The site on this peptide deformylase from Planctomycetota poses a mixed chemical problem. A helical stretch displays methionine and leucine among positively charged arginine and lysine side chains, with another lysine on a nearby strand. A binder, here a helical minibinder of 72 residues, has to accommodate oily and charged groups side by side.

Target sequence: MIDLDKCRLTFWPEPVLLEKAQEVEKIDDNIRAFVDKMLDIMVESNGIGLAAPQANAGLRIFVVSLNADKEHARVFINPELKLSGEVTGMQEGCLSVPDINTKIERPSKAVISAANLEGERFTLDAEGLLAKCLQHENDHLNGKTIVERMSRMSKLRHKSQIDKLKADLISGQGSNG

Starting binder sequence: QPPPPDFVANRRTLLSARGLIDEMARRGEDTTELRREFKESLDDLRRAAIEAGSHGEEFEEFMRFLDELDAQ

Predicted starting complex, target first:
Amino acid sequence: MIDLDKCRLTFWPEPVLLEKAQEVEKIDDNIRAFVDKMLDIMVESNGIGLAAPQANAGLRIFVVSLNADKEHARVFINPELKLSGEVTGMQEGCLSVPDINTKIERPSKAVISAANLEGERFTLDAEGLLAKCLQHENDHLNGKTIVERMSRMSKLRHKSQIDKLKADLISGQGSNG
Amino acid sequence: QPPPPDFVANRRTLLSARGLIDEMARRGEDTTELRREFKESLDDLRRAAIEAGSHGEEFEEFMRFLDELDAQ
């Protein structure tokens, strides 16, 4: 059972973002309430996607809304992703990796299968922005962020901010319980 | 549609990366591939600015900055 009071945006390199998330065994009202919290966090931050580790839960759930609203959001539970097509670059940012926007190279097509909030599995073919977004969110379920995906040149360009994020975690802020 | 490129941030990160690459070379490290990747970053940023429909003084100054880095 997820403690909804502990839902908050997490920041790289917090451990929950770097670990493999666990499958959801039962889609119940606690999961539905948690997904609603995820959507609140996503919308408040003007994001188009969010994964459960970014909301402080190590579960295989993510949401996507290309319009950045709750009404058109899609929920992906226990997703399975297959990639194809040409590898192309796209500028990506991440709510959990603030102040970094960089080109990430990814396959251009994706086929995803997942469960919705009703427990029904579905399959979706994706290209373009949606294909990149699905891969971005799915990476979070496997402990990967744009920090792990960016090129070594991008790491050099962003070294100062990466170092700051590490330092911010180490200082602990005192308020992390 | 992404927002216009952040020319100030891009200038800062490019100069930082150039400085780090130069430092690595001074330590005797092989920077051949990193310098190739740096040049590719300049080309990518030119393309991104043009594709975003950027224009005006900030855009032109940024493009000159990239040309100056490329000429070294």

All structures and outcomes here are computational predictions, untested by experiment. Each step mutates the baseline, meaning the best design so far.

## Step 1: position 34

Problem: In which direction does L34->R push predicted binding?

Solution: Sharply downward. In the baseline, L34 on binder helix 2 rests against target R152 and L156, whereas the variant has no reliable bound arrangement. Arginine probably spoils a nonpolar contact while bringing like charges together. L34 stays.

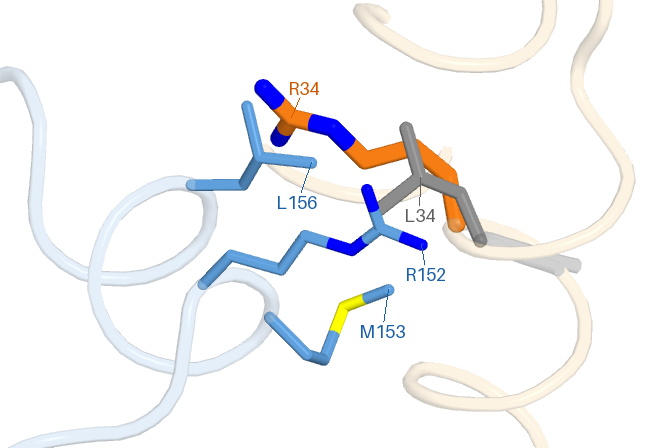
L34->R is overlaid on the baseline pose near target R152, M153 and L156, with the old side chain gray, the new one orange and target residues blue. These views use one predicted model apiece and draw its polar contacts as dashes; the text follows the consensus of the predictions, so the two can differ.

## Step 2: positions 13 and 33

Problem: Do T13->A and E33->A together weaken the modelled interaction?

Solution: Yes, severely, and both are dropped. T13 on binder helix 1 lies against target R157 and hydrogen bonds to it, while E33 on helix 2 only grazes target R152. The variant cannot be placed with confidence. Losing the threonine hydroxyl is a plausible cause, but the two effects are not separated.

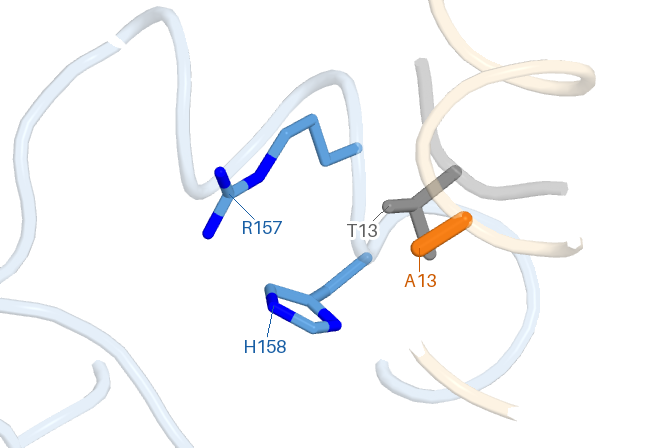
T13->A is shown with target R157 and H158.

## Step 3: positions 17 and 33

Problem: Where is the variant with A17->Q and E33->D predicted to land relative to the baseline?

Solution: Far below it, so neither is kept. Binder A17 on helix 1 nestles against target L156 and R157, where glutamine may be too long to fit. Shortening the peripheral binder E33 could also contribute, and no dependable complex emerges to settle the matter.

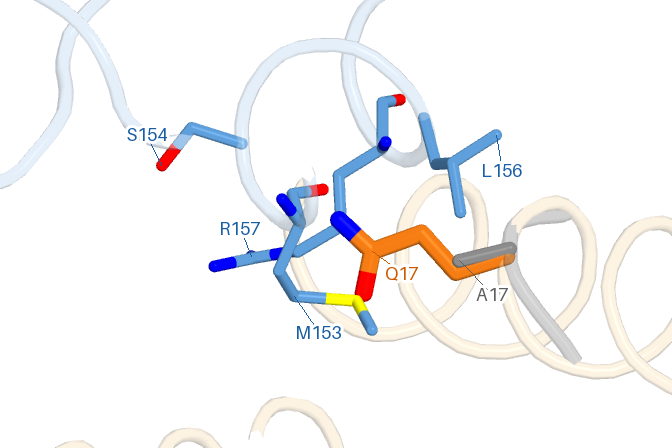
A17->Q is overlaid on the baseline pose beside target M153, S154, L156 and R157.

## Step 4: positions 21 and 37

Problem: What is the computed verdict on I21->V with E37->L?

Solution: Strongly detrimental, and the baseline stands. I21 on binder helix 1 contacts target M153 and L156. E37 on helix 2 forms a salt bridge with target R152 and leans on M153. The variant's placement is uncertain, but valine has less reach and leucine cannot pair with a charge, so either loss might matter.

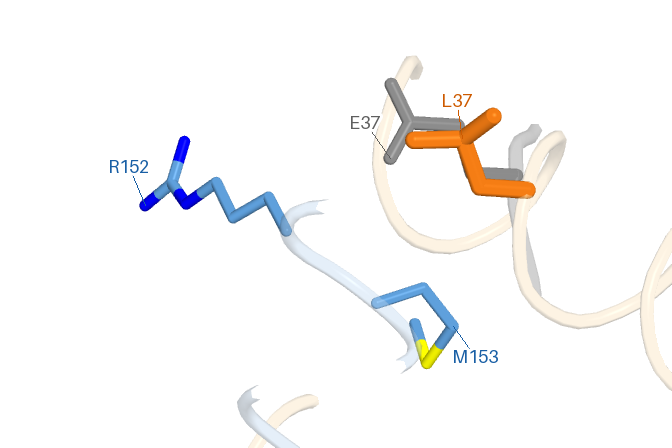
E37->L is shown with target R152 and M153.

## Step 5: positions 13 and 44

Problem: Are T13->A and D44->E expected to give the target a stronger partner?

Solution: No, a much weaker one, and the pair is set aside. In the baseline, D44 on binder helix 2 forms a salt bridge with target K103. Glutamate preserves that charge, whereas alanine cannot make T13's hydrogen bond to target R157. T13->A is thus the likelier cause, although there is no trustworthy pose to inspect.

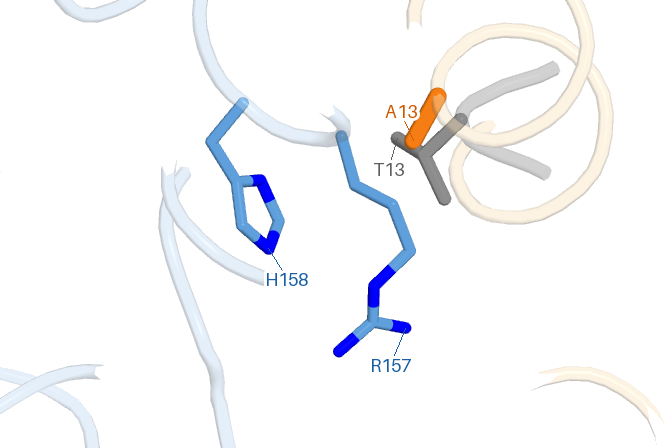
T13->A appears beside target R157 and H158.

## Step 6: positions 21 and 34

Problem: Do I21->G and L34->R strengthen or weaken the predicted complex?

Solution: They weaken it greatly, and neither is retained. Both original binder residues touch target L156, and without them no clear binding mode appears. L34->R is already damaging alone, so the cost of glycine, which removes a side chain and tends to destabilize helices, remains unknown.

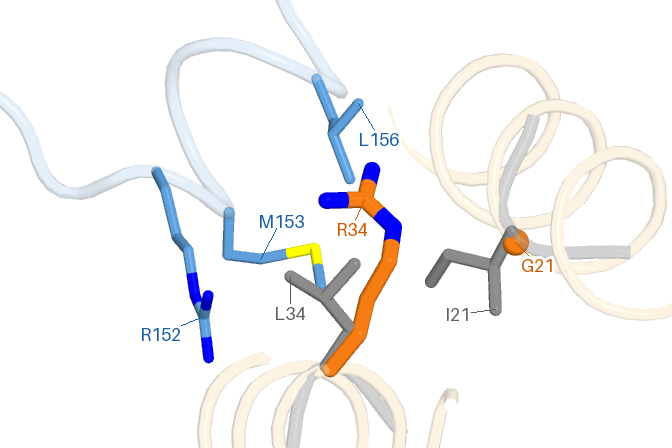
L34->R and I21->G are overlaid on the baseline pose near target R152, M153 and L156.

## Step 7: position 21

Problem: Which way does I21->V alone move predicted binding?

Solution: Hardly anywhere, so the baseline keeps I21. The shorter valine only brushes target M153 and L156, but binder L34 gains contact with M153, perhaps compensating. This tolerance suggests that the loss in step 4 comes from E37->L, alone or in combination.

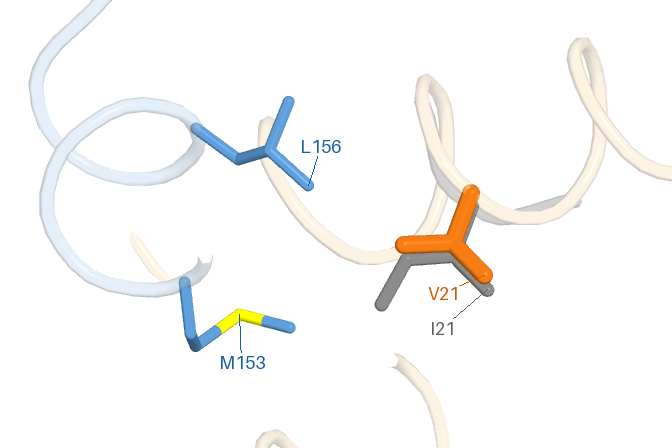
I21->V is shown with target M153 and L156.

## Step 8: positions 13 and 56

Problem: Does combining T13->A with G56->D weaken the computed interaction?

Solution: Yes, greatly, and both are discarded. Binder G56 sits in a loop without lasting target contact, and the variant has no well-defined place on the target. Every pairing with T13->A fares badly, which implicates T13's bond to target R157, though replacing a loop glycine could also strain the binder.

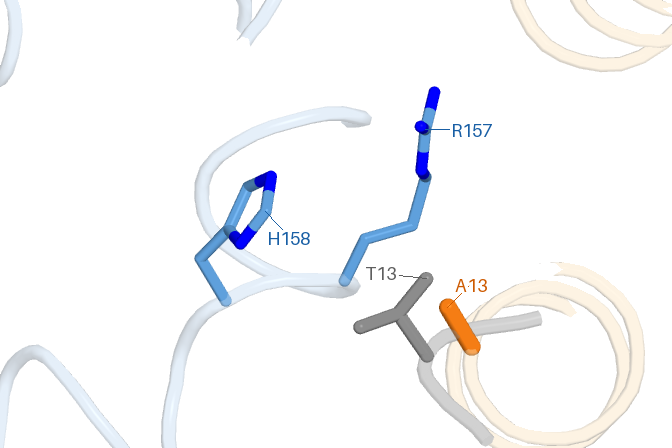
T13->A is drawn next to target R157 and H158.

## Step 9: position 16

Problem: Where does the S16->T variant land against the baseline in the predictions?

Solution: Above it, becoming the new baseline. Serine on binder helix 1 skims target L156, and threonine lightly touches R157 and S160 as well. The added methyl group may fill a little space at the interface edge, but such faint contacts do not fully explain the gain.

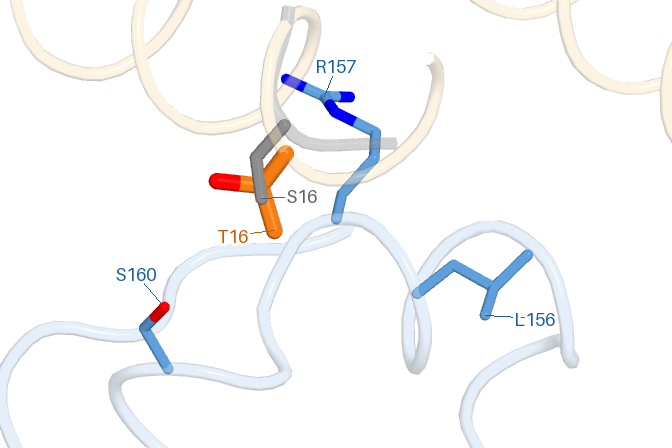
S16->T is shown with target L156, R157 and S160.

## Step 10: position 21

Problem: What is the predicted verdict on I21->Y?

Solution: Highly detrimental, so I21 remains. The binder's isoleucine sits beside target M153 and L156, and tyrosine yields no credible bound structure. Since the smaller valine is tolerated, a bulky ring with a polar tip probably exceeds the available room.

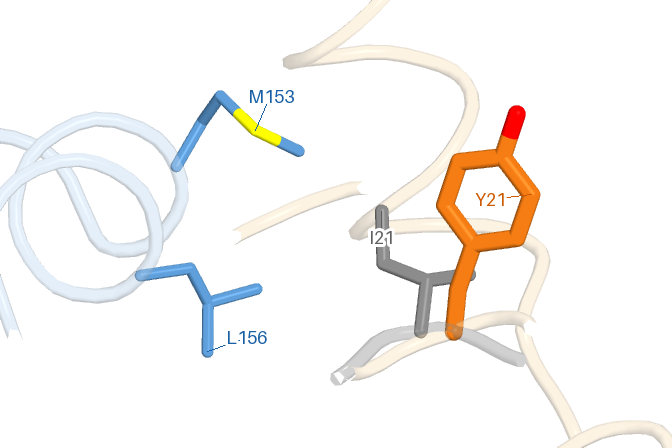
I21->Y is overlaid on the baseline pose beside target M153 and L156.

## Step 11: position 17

Problem: Is A17->G expected to make the binder a stronger partner?

Solution: No, a far weaker one, and A17 stays. Glycine removes the methyl group that fits against target L156 and R157, leaving the binder's position in doubt. Lost packing, a more flexible helix or both could be responsible.

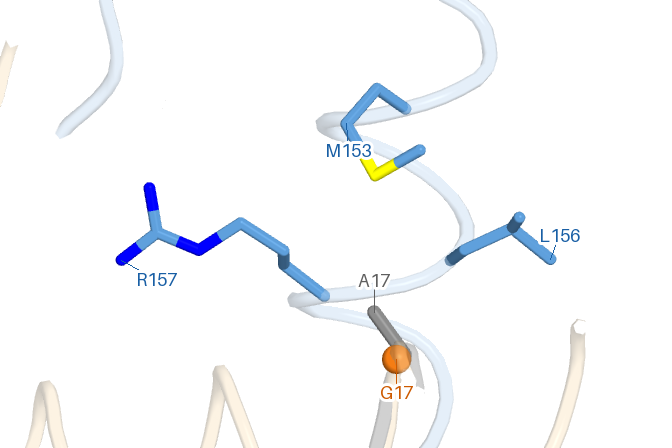
A17->G is overlaid on the baseline pose near target M153, L156 and R157.

## Step 12: positions 10 and 38

Problem: Do N10->Y and F38->Q strengthen or weaken the modelled complex?

Solution: They weaken it drastically and are dropped. N10 on binder helix 1 hydrogen bonds to target R157, and F38 on helix 2 covers target M153. Tyrosine may crowd the arginine, while glutamine offers methionine a poorer nonpolar surface. The variant has no reliable pose, and neither mutation can be singled out.

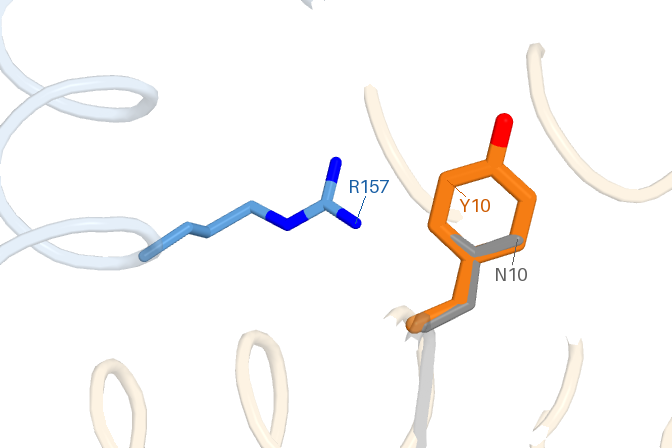
N10->Y is overlaid on the baseline pose beside target R157.

## Step 13: positions 17 and 37

Problem: In which direction do A17->I and E37->Q push computed binding?

Solution: Steeply downward, leaving the baseline unchanged. Isoleucine may overfill the space where binder A17 meets target L156 and R157, and neutral glutamine gives up E37's salt bridge to target R152. Either could explain why no convincing complex forms.

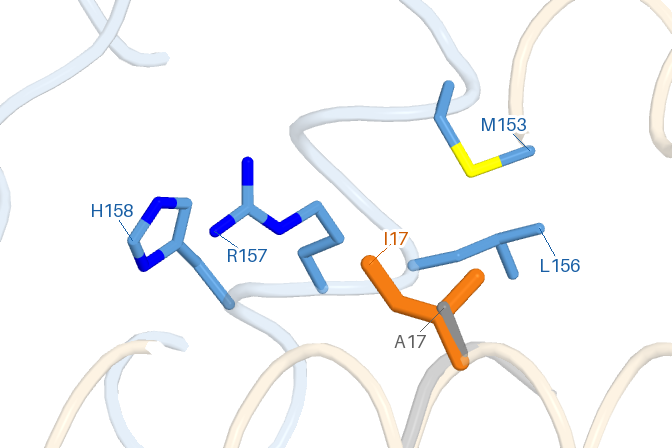
A17->I is overlaid on the baseline pose near target M153, L156, R157 and H158.

## Step 14: positions 44 and 45

Problem: Do D44->E and L45->D weaken the predicted interaction?

Solution: No, it is predicted to tighten greatly, and both join the baseline. Binder E44 preserves the salt bridge to target K103. Next to it on helix 2, L45 scarcely reaches target R157, but D45 forms a salt bridge with it. R157 also gains a hydrogen bond from binder S41 and loses the one from N10. The new charge pair is a likely explanation, although L45->D is not tested alone.

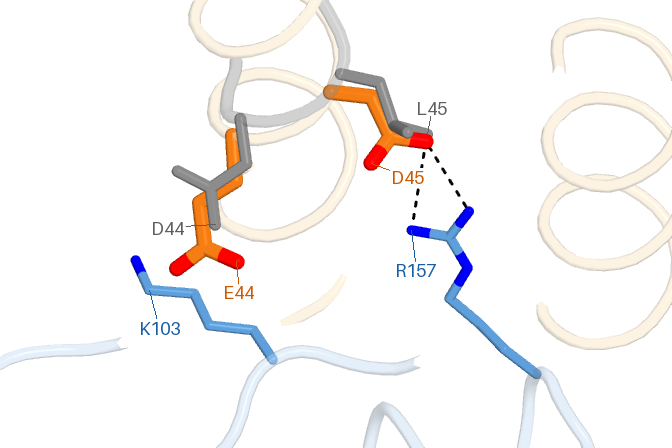
D44->E and L45->D are shown with target K103 and R157.

## Step 15: position 41

Problem: Where is the S41->V variant predicted to land relative to the baseline?

Solution: Far below it, so S41 is kept. This serine on binder helix 2 hydrogen bonds to target R157. Valine instead presses against M153 and R157, and binder I21 gains contact with M153. The extra packing apparently cannot replace a hydroxyl beside the charged arginine.

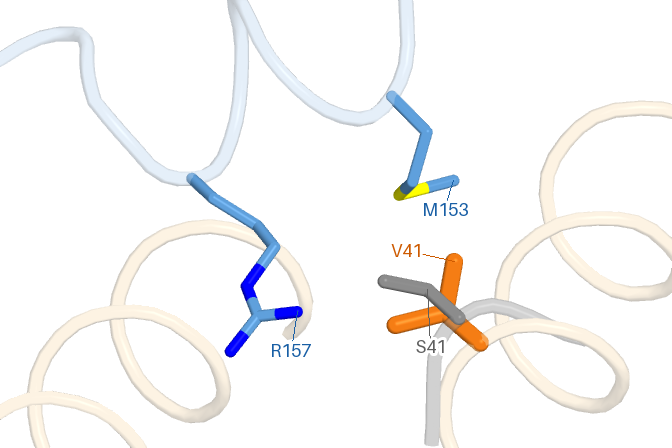
S41->V is shown with target M153 and R157.

## What the target wants

The best design comes from step 14. It carries S16->T, D44->E and L45->D, and is predicted to be far better than the start.

Final binder sequence: QPPPPDFVANRRTLLTARGLIDEMARRGEDTTELRREFKESLDEDRRAAIEAGSHGEEFEEFMRFLDELDAQ

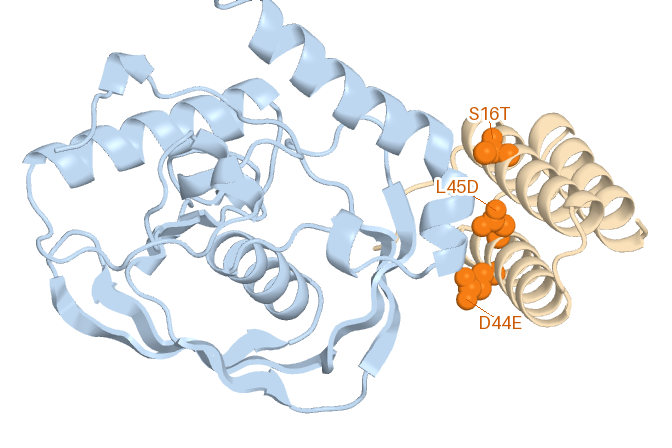
The final complex shows the target in pale blue and the binder in pale orange, with side chains that differ from the start as orange spheres.

The predictions favor a binder that surrounds target R157 with oxygen-bearing side chains: hydroxyls at binder positions 13 and 41 and a carboxylate at 45, with L14 packed alongside. Acidic residues at binder positions 37 and 44 pair with target R152 and K103, respectively, and threonine is preferred to serine at the edge position 16.

They also favor closely fitted nonpolar cover for target M153 and L156, supplied by binder A17, L20, I21, L34 and F38, with L20 also reaching target K159. Alanine appears to be the size that suits position 17, while position 21 accepts isoleucine or valine. The predictions argue most directly against glycine at 17, tyrosine at 21, arginine at 34 and valine at 41. Paired mutations suggest, less firmly, avoiding larger side chains at 17 and the loss of the hydroxyl at 13 or the charge at 37.